# Mutations in a minibinder against bacterial Nudix hydrolase 1

The target is bacterial Nudix hydrolase 1, or possibly one domain of it. Its binding site comprises a largely hydrophobic patch of β-sheet, the start of an adjoining helix, nearby loops and the C-terminal tail.

Target sequence: MNHPKVGIGVLIFQDTKILLGQRIKSHGLSTWGPPGGHLEYGETFEECAIRETKEETGLVISNPTVIAVTNDVFKEEQKHYVSIFLRAKYPQGQMVENLEQDKVASWEWIDIDLLPENLFLPLKNLLQAKGRAFFTMSFDSEMNSITAS

Starting binder, 67 residues: MIYNSFEELPEELQEIVLELIRKYRESGSKGAIIYVFEFDGEEKIFIIDQKHVALVLGPNDSLVLKL

Structure prediction before any mutation:
């Protein structure tokens, strides 16, 4: 029995734009997706988001926050991911670099109202479930808390 | 079925979620753990780290909880 893998996607915002790269390797070939990758043993969601963002773009993000999870079946590639999305602000003064040129063609700032049609499946599923307004709303007031159990 | 908060979950599911959080905390793990469990005859996926739970209940039914 195959188990789904856990993926991390990091939605980095600069005003009304998010950072997307066109994938050129692995599942979701040619689609536009955020920085991210596999959750590794011993990592928290935040640690994975920070590591993957730095490895792929050189950006050092601070305090990324979990905002959503999607259940993503790539039928043609025969892969199944549970994708955990975190939100972060663009760290002012840092340049976006393409540090994994064999995996991503380029990184582009894309306005949330002008997203390409060929989005990476987990991001497409997130948009379908939550709508574009989800990407711009305040995070702190909308997260479900369980600390008062 | 789509749930938007912990309080909207059926009580039996709430109890499972709380038990899995307790189990994670007792494990001493610093990183994320994946628990798979059965509810109403279907497999559910529970992913937890020190700050959040990502709960997958179905194809279009998932929930993030802040600890």
């Amino acid at each position: 029995m195959n188990h789904p893998k856990v993926g991390i996607g990091v939605l980095i915002f600069q005003d009304t734009k998010i950072l997307l790269g066109q994938r050129i390797k692995s599942h979701g070939l040619s689609t536009w997706g955020p920085p991210g990758g596999h959750l590794e043993y011993g990592e928290t969601f935040e640690e994975c988001a920070i590591r993957e963002t730095k490895e792929e773009t050189g950006l050092v993000i601070s305090n990324p926050t979990v905002i959503a999870v999607t259940n993503d079946v790539f039928k043609e590639e025969q892969k199944h991911y549970v994708s955990i999305f975190l939100r972060a602000k663009y760290p002012q003064g840092q340049m976006v670099e393409n540090l994994e040129q064999d995996k991503v063609a380029s990184w582009e700032w894309i306005d949330i109202d002008l997203l390409p049609e060929n989005l990476f499946l987990p991001l497409k599923n997130l948009l379908q479930a939550k709508g574009r307004a989800f990407f711009t709303m305040s995070f702190d007031s909308e997260m479900n808390s369980i600390t008062a159990s | 079925m789509i749930y938007n908060s912990f309080e909207e979950l059926p009580e039996e599911l709430q109890e499972i979620v709380l038990e899995l959080i307790r189990k994670y905390r007792e494990s001493g793990s610093k990183g994320a753990i994946i628990y798979v469990f059965e509810f109403d005859g279907e497999e559910k996926i529970f992913i937890i780290d020190q700050k959040h739970v990502a709960l997958v209940l179905g194809p279009n039914d998932s929930l993030v909880l802040k600890l």

The binder lays its four-stranded sheet against target V6, F45, V66, V69, V82 and I84. Binder A32, D49 and K51 meet the target segment from E43 to E46, while the binder's fourth strand pairs with the tail at target N144 and I146. All structures here are modeled, so every effect on binding is a prediction rather than a measurement. Each trial is compared with the parent sequence, the best design up to that point.

## Trial 1: F6S, G31S, D49N and H52E

The complex bearing F6S, G31S, D49N and H52E is likely far looser than that of the parent sequence. In the parent, binder F6 rests on target I146, G31 skirts the target's G42 loop, D49 hydrogen bonds to the backbone of target F45, and H52 covers target F45 and V66. The variant cannot be placed reliably, and no single mutation can be blamed.

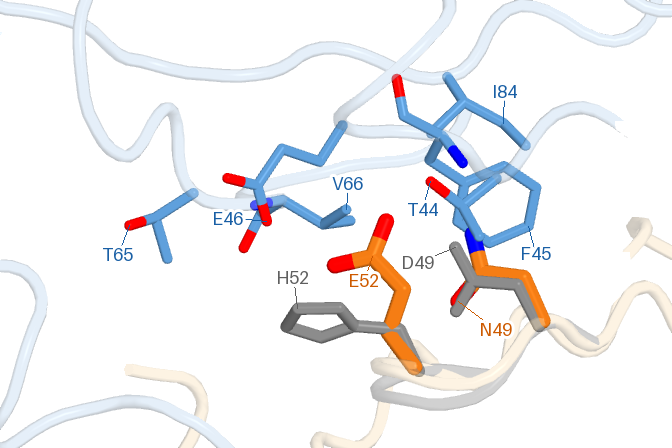
D49N and H52E laid onto the parent's pose, with old side chains gray, new ones orange and target residues, including T44, F45 and V66, blue. Here and below, any dashes link polar atoms that lie close in one sampled model; a bond that most other predictions lack is treated as absent in the text.

## Trial 2: I21V, P59S, L65Q and K66N

Adding I21V, P59S, L65Q and K66N should make binding much weaker. Binder I21, P59 and L65 only graze the target in the parent, while K66 pairs its backbone with target N144 and I146. No dependable binding mode emerges. Asparagine is a poor strand former and may unsettle the fourth strand, but its effect is not isolated.

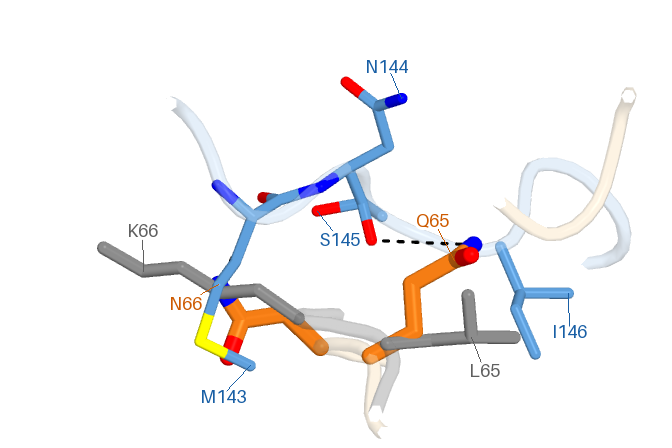
K66N and L65Q beside target M143, N144, S145 and I146.

## Trial 3: K66R

The predicted change in binding for K66R is negligible. Arginine retains the fourth strand's backbone hydrogen bonds to target N144 and I146 and adds a salt bridge to target E142. Ion pairs at a protein surface compete with water, which may explain why this one brings no evident benefit.

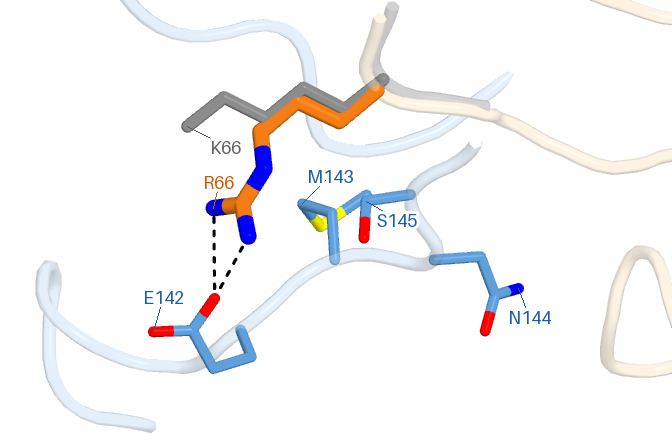
K66R with target E142, M143, N144 and S145.

## Trial 4: K30G

When K30G is put into the binder, predicted affinity falls. This loop lysine only brushes target T44, and glycine lies just as lightly against target G42 and T44. The contacts do not explain the loss, though glycine may make the loop too flexible.

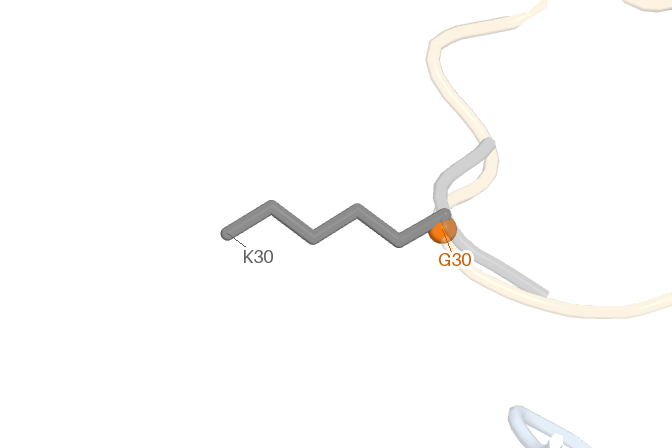
K30G, with no target residue near enough to be drawn.

## Trial 5: I21V

Should the binder carry I21V, its affinity is expected to hold steady. At this position in the first helix, both side chains just reach target I146, so the missing methyl group seems dispensable. I21V alone is therefore unlikely to account for trial 2.

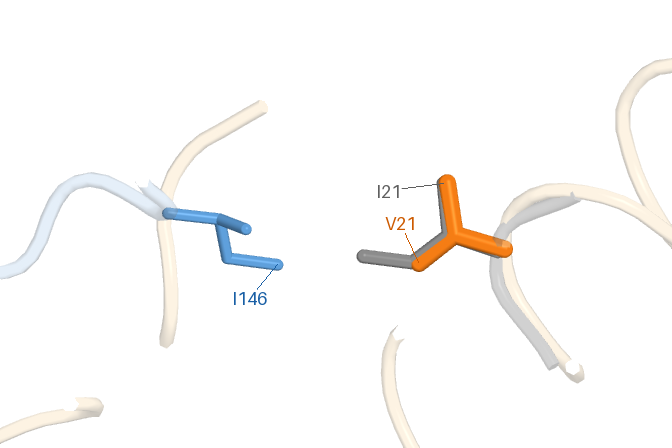
I21V near target I146.

## Trial 6: L18M

The complex bearing L18M is likely about as tight as that of the parent sequence. Methionine extends from the first helix to pack against target I146, which leucine scarcely reaches. The closer contact brings no clear gain, perhaps because ordering a flexible side chain has its own cost.

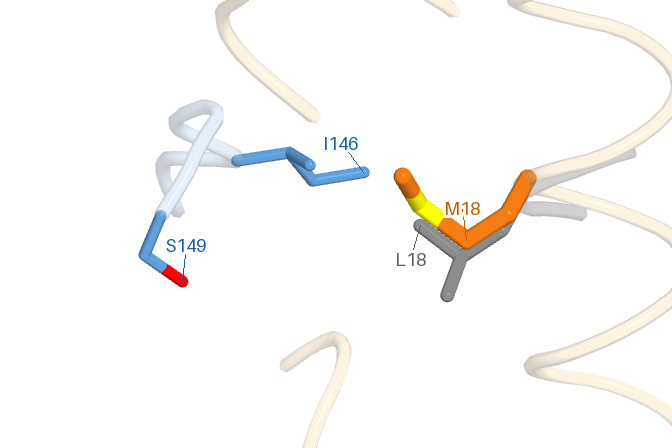
L18M with target I146 and S149.

## Trial 7: N4L, I34V, D49Y and L65I

Adding N4L, I34V, D49Y and L65I should weaken binding greatly. In the parent, binder N4 and L65 graze the target's tail, I34 contacts target V6, and D49 sits against target T44 and F45. The variant has no credible docked arrangement. Replacing the compact, hydrogen-bonding aspartate with a bulky ring is a plausible cause, though the other mutations may contribute.

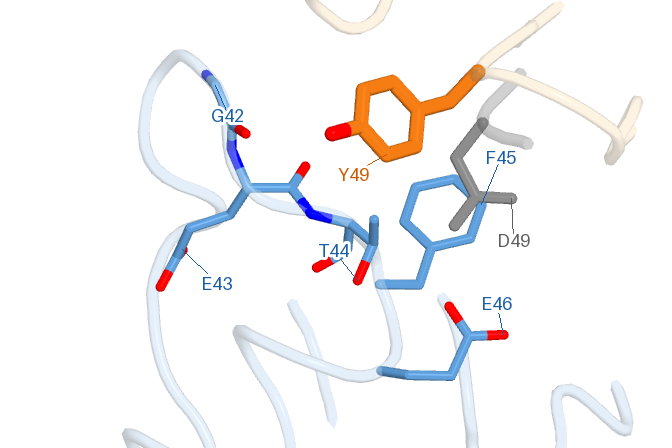
D49Y beside the target segment from G42 to E46.

## Trial 8: A32R

For A32R, the computed change in binding is a large decrease. The loop alanine lies against target F45 and shares a backbone hydrogen bond with target E43. With arginine, the binder's position becomes uncertain. Where two backbones approach so closely, there is probably little room for a long, charged side chain.

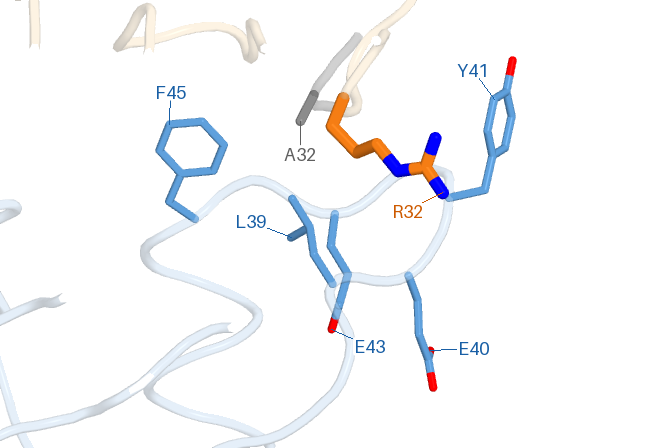
A32R with target L39, Y41, E43 and F45.

## Trial 9: K51H

When K51H is introduced, predicted affinity falls sharply. The loop lysine forms a salt bridge with target E46, whereas histidine hardly contacts it. Histidine is shorter and mostly uncharged at neutral pH, so the broken ion pair is the likely cause. Set beside trial 3, this suggests that a salt bridge's value depends on its location.

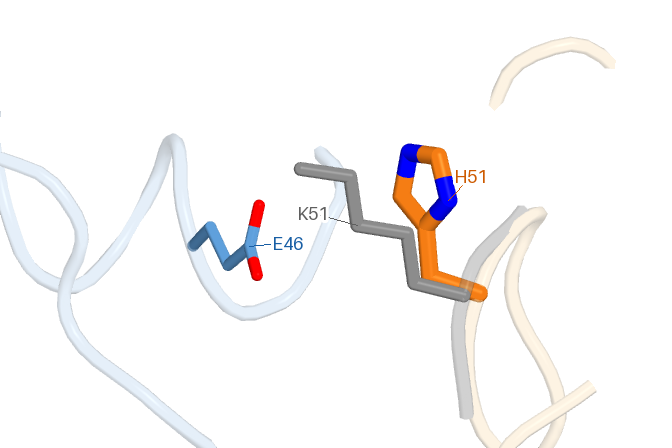
K51H opposite target E46.

## Trial 10: K66F

Should the binder carry K66F, its affinity is expected to fall. The backbone bonds to target N144 and I146 persist, the ring settles against target S141 and N144, and binder I45 gains contact with target V82. These additions leave the loss unexplained, although an aromatic ring may be poorly suited to such polar neighbors.

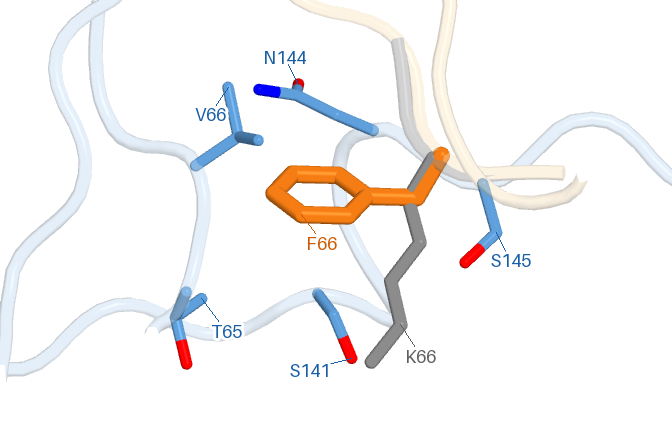
K66F among target T65, V66, S141 and N144.

## Trial 11: S62V

The complex bearing S62V is likely tighter than that of the parent sequence, which is still the starting design. Valine gives up serine's hydrogen bond to the backbone of target V69 but still packs against that residue, and binder P59 gains a backbone hydrogen bond to target N71. Being hydrophobic and β-branched, valine probably suits both this neighbor and the binder's fourth strand. S62V is carried forward.

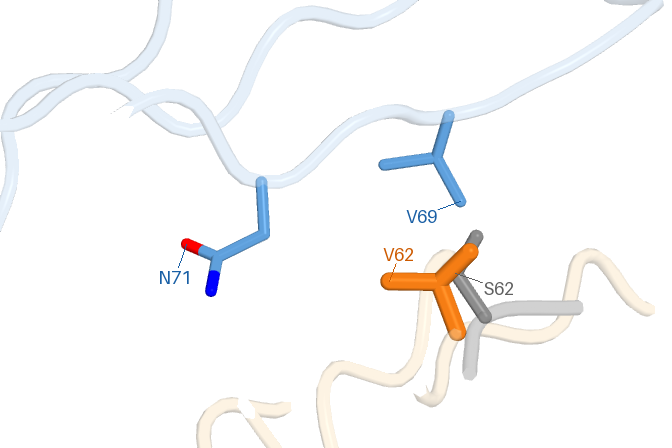
S62V with target V69 and N71.

## Trial 12: S29T, F39Y, A54I and V64L

Adding S29T, F39Y, A54I and V64L should make binding much weaker. Binder positions 29 and 39 have no lasting target contact before or after. On the third strand, I54 adds target F45 to alanine's partners, V69 and I84. On the fourth, L64 reaches beyond target A68 and V69 to V66 and M143.

Binder E7 also gains a hydrogen bond to target T147, but binder D49 loses its packing against target T44. The larger side chains may overfill the interface and shift the binder, though the mutations are not tested separately.

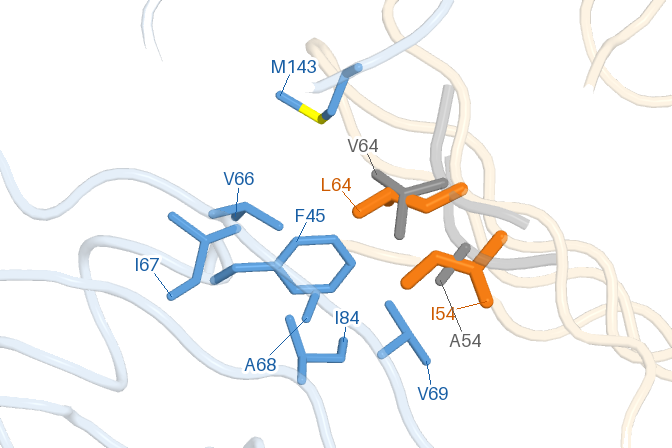
V64L and A54I with target F45, V66, V69, I84 and M143.

## Trial 13: K66R

The predicted change in binding for K66R, now alongside S62V, is again negligible. In this parent's model, binder K66 only skims target S145 and I146, while arginine pairs its backbone with target N144 and I146. Lysine makes those same bonds in the starting design, so they do not appear to require arginine. The mutation is not kept.

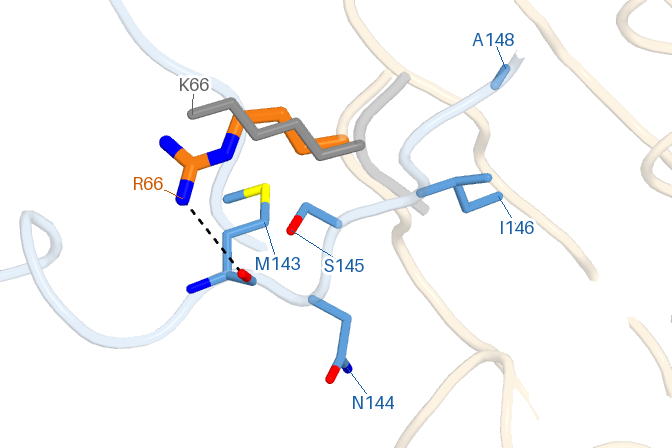
K66R beside target M143, N144, I146 and A148.

## Trial 14: H52N

When H52N is put into the binder, predicted affinity rises. Like histidine, asparagine on the third strand lies against target F45 and V66. Nearby, binder V64 gains a backbone hydrogen bond to target N144, and binder K66 bonds to the backbone of target V66. The smaller residue may let the neighboring strand seat more closely. H52N joins S62V in the parent sequence.

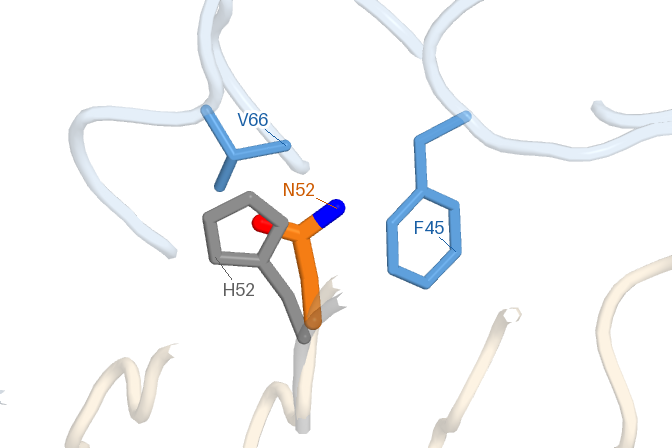
H52N with target F45 and V66.

## Trial 15: D49I

Should the binder carry D49I, its affinity is expected to drop steeply. Aspartate on the second strand contacts target T44 and F45 and hydrogen bonds to the F45 backbone, probably capping the start of the target helix. An isoleucine side chain cannot accept that bond, and the variant finds no convincing placement.

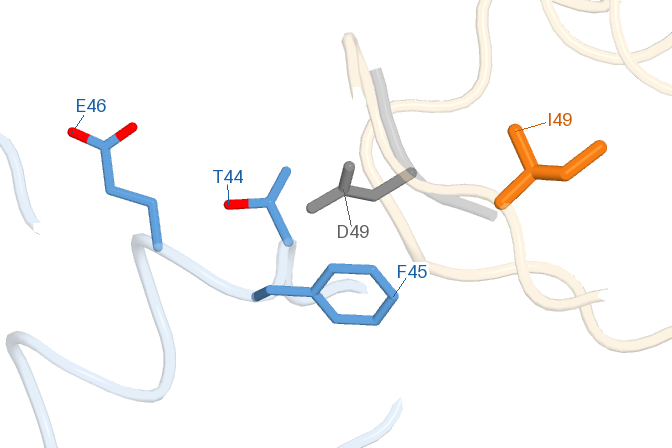
D49I laid onto the parent's pose, beside target T44, F45 and E46.

## Trial 16: L9F, V36Y, N60Y and K66R

The complex bearing L9F, V36Y, N60Y and K66R is likely tighter than that of the parent sequence. Binder loop positions 9 and 60 make no persistent target contact in either form. On the first strand, Y36 packs against target H3, as valine does. Binder R66 keeps the backbone pairing with the tail and trades lysine's hydrogen bond to target V66 for contact with target M143.

Elsewhere, binder I21 closes on target I146 and binder E43 hydrogen bonds to target H3, while binder V64 loses its bond to target N144. K66R alone is neutral in earlier backgrounds, hinting that the other mutations matter, but none can be credited individually. All four are carried forward.

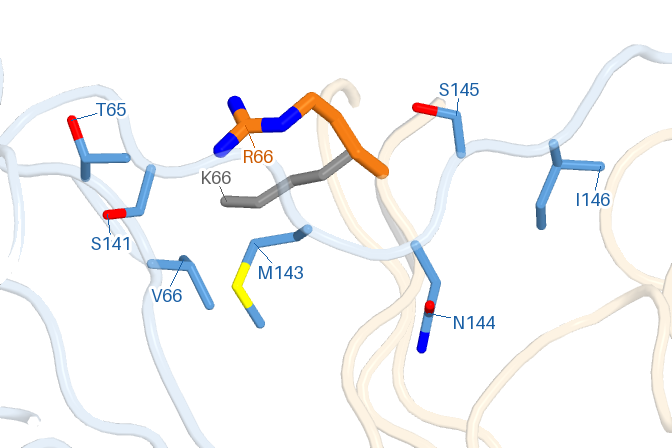
K66R among target V66, M143, N144 and I146.

## Trial 17: D49I

For D49I in this new parent, the computed change in binding is again a large decrease. Without aspartate to sit against target T44 and bond to the F45 backbone, the binder has no well-defined position. The newly adopted mutations do not appear to compensate.

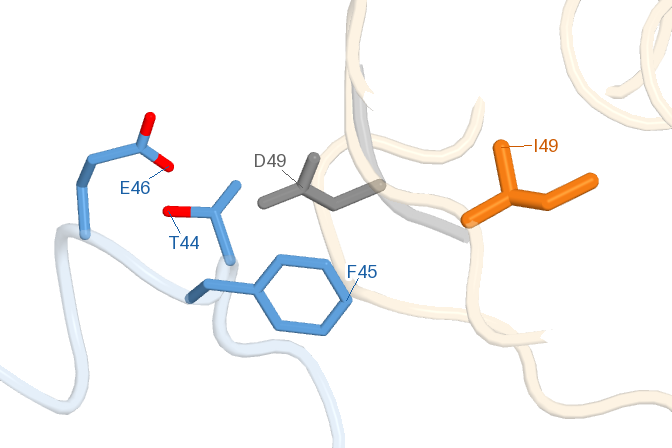
D49I overlaid on the parent's pose, with target T44, F45 and E46.

## The design with L9F, V36Y, H52N, N60Y, S62V and K66R

The best design is that of trial 16, which is predicted to bind far more tightly than the starting binder and has a confidently modeled interface.

Final sequence: MIYNSFEEFPEELQEIVLELIRKYRESGSKGAIIYYFEFDGEEKIFIIDQKNVALVLGPYDVLVLRL

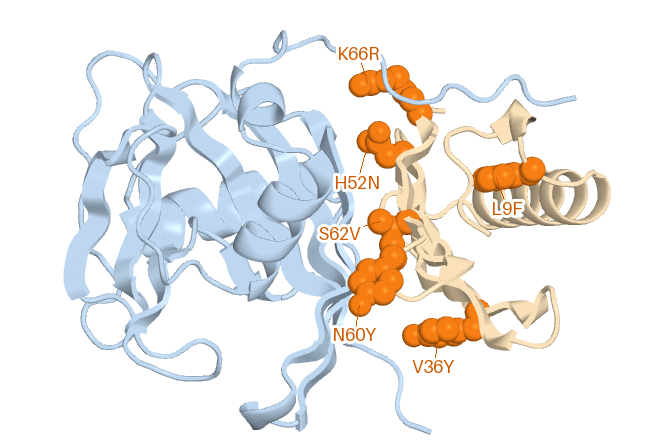
The whole final complex, with the target pale blue, the binder pale orange and side chains that differ from the start as orange spheres.

The predictions favor a binder sheet whose small and medium hydrophobic side chains fit the target's own. Binder I47 covers target V6, F45, V82 and I84, while binder A54, V56, V62 and V64 continue that surface around target V69. Valine is preferred to serine at position 62, and asparagine to histidine at 52. Enlarging positions 54 and 64 together looks risky, although the evidence comes from a combined variant.

At the start of the target helix, the models favor a small residue at binder position 32 and a hydrogen-bond acceptor, aspartate, at 49. Lysine is preferred to histidine at 51, although its salt bridge to target E46 is not among the final model's contacts. Along the target's tail, backbone pairing through binder position 66 works with lysine or arginine, while binder F6, I21 and L65 give target I146 hydrophobic partners.

The predictions argue against glycine at binder position 30, arginine at 32, a hydrophobic residue at 49 and phenylalanine at 66, and against assuming that added contacts mean tighter binding.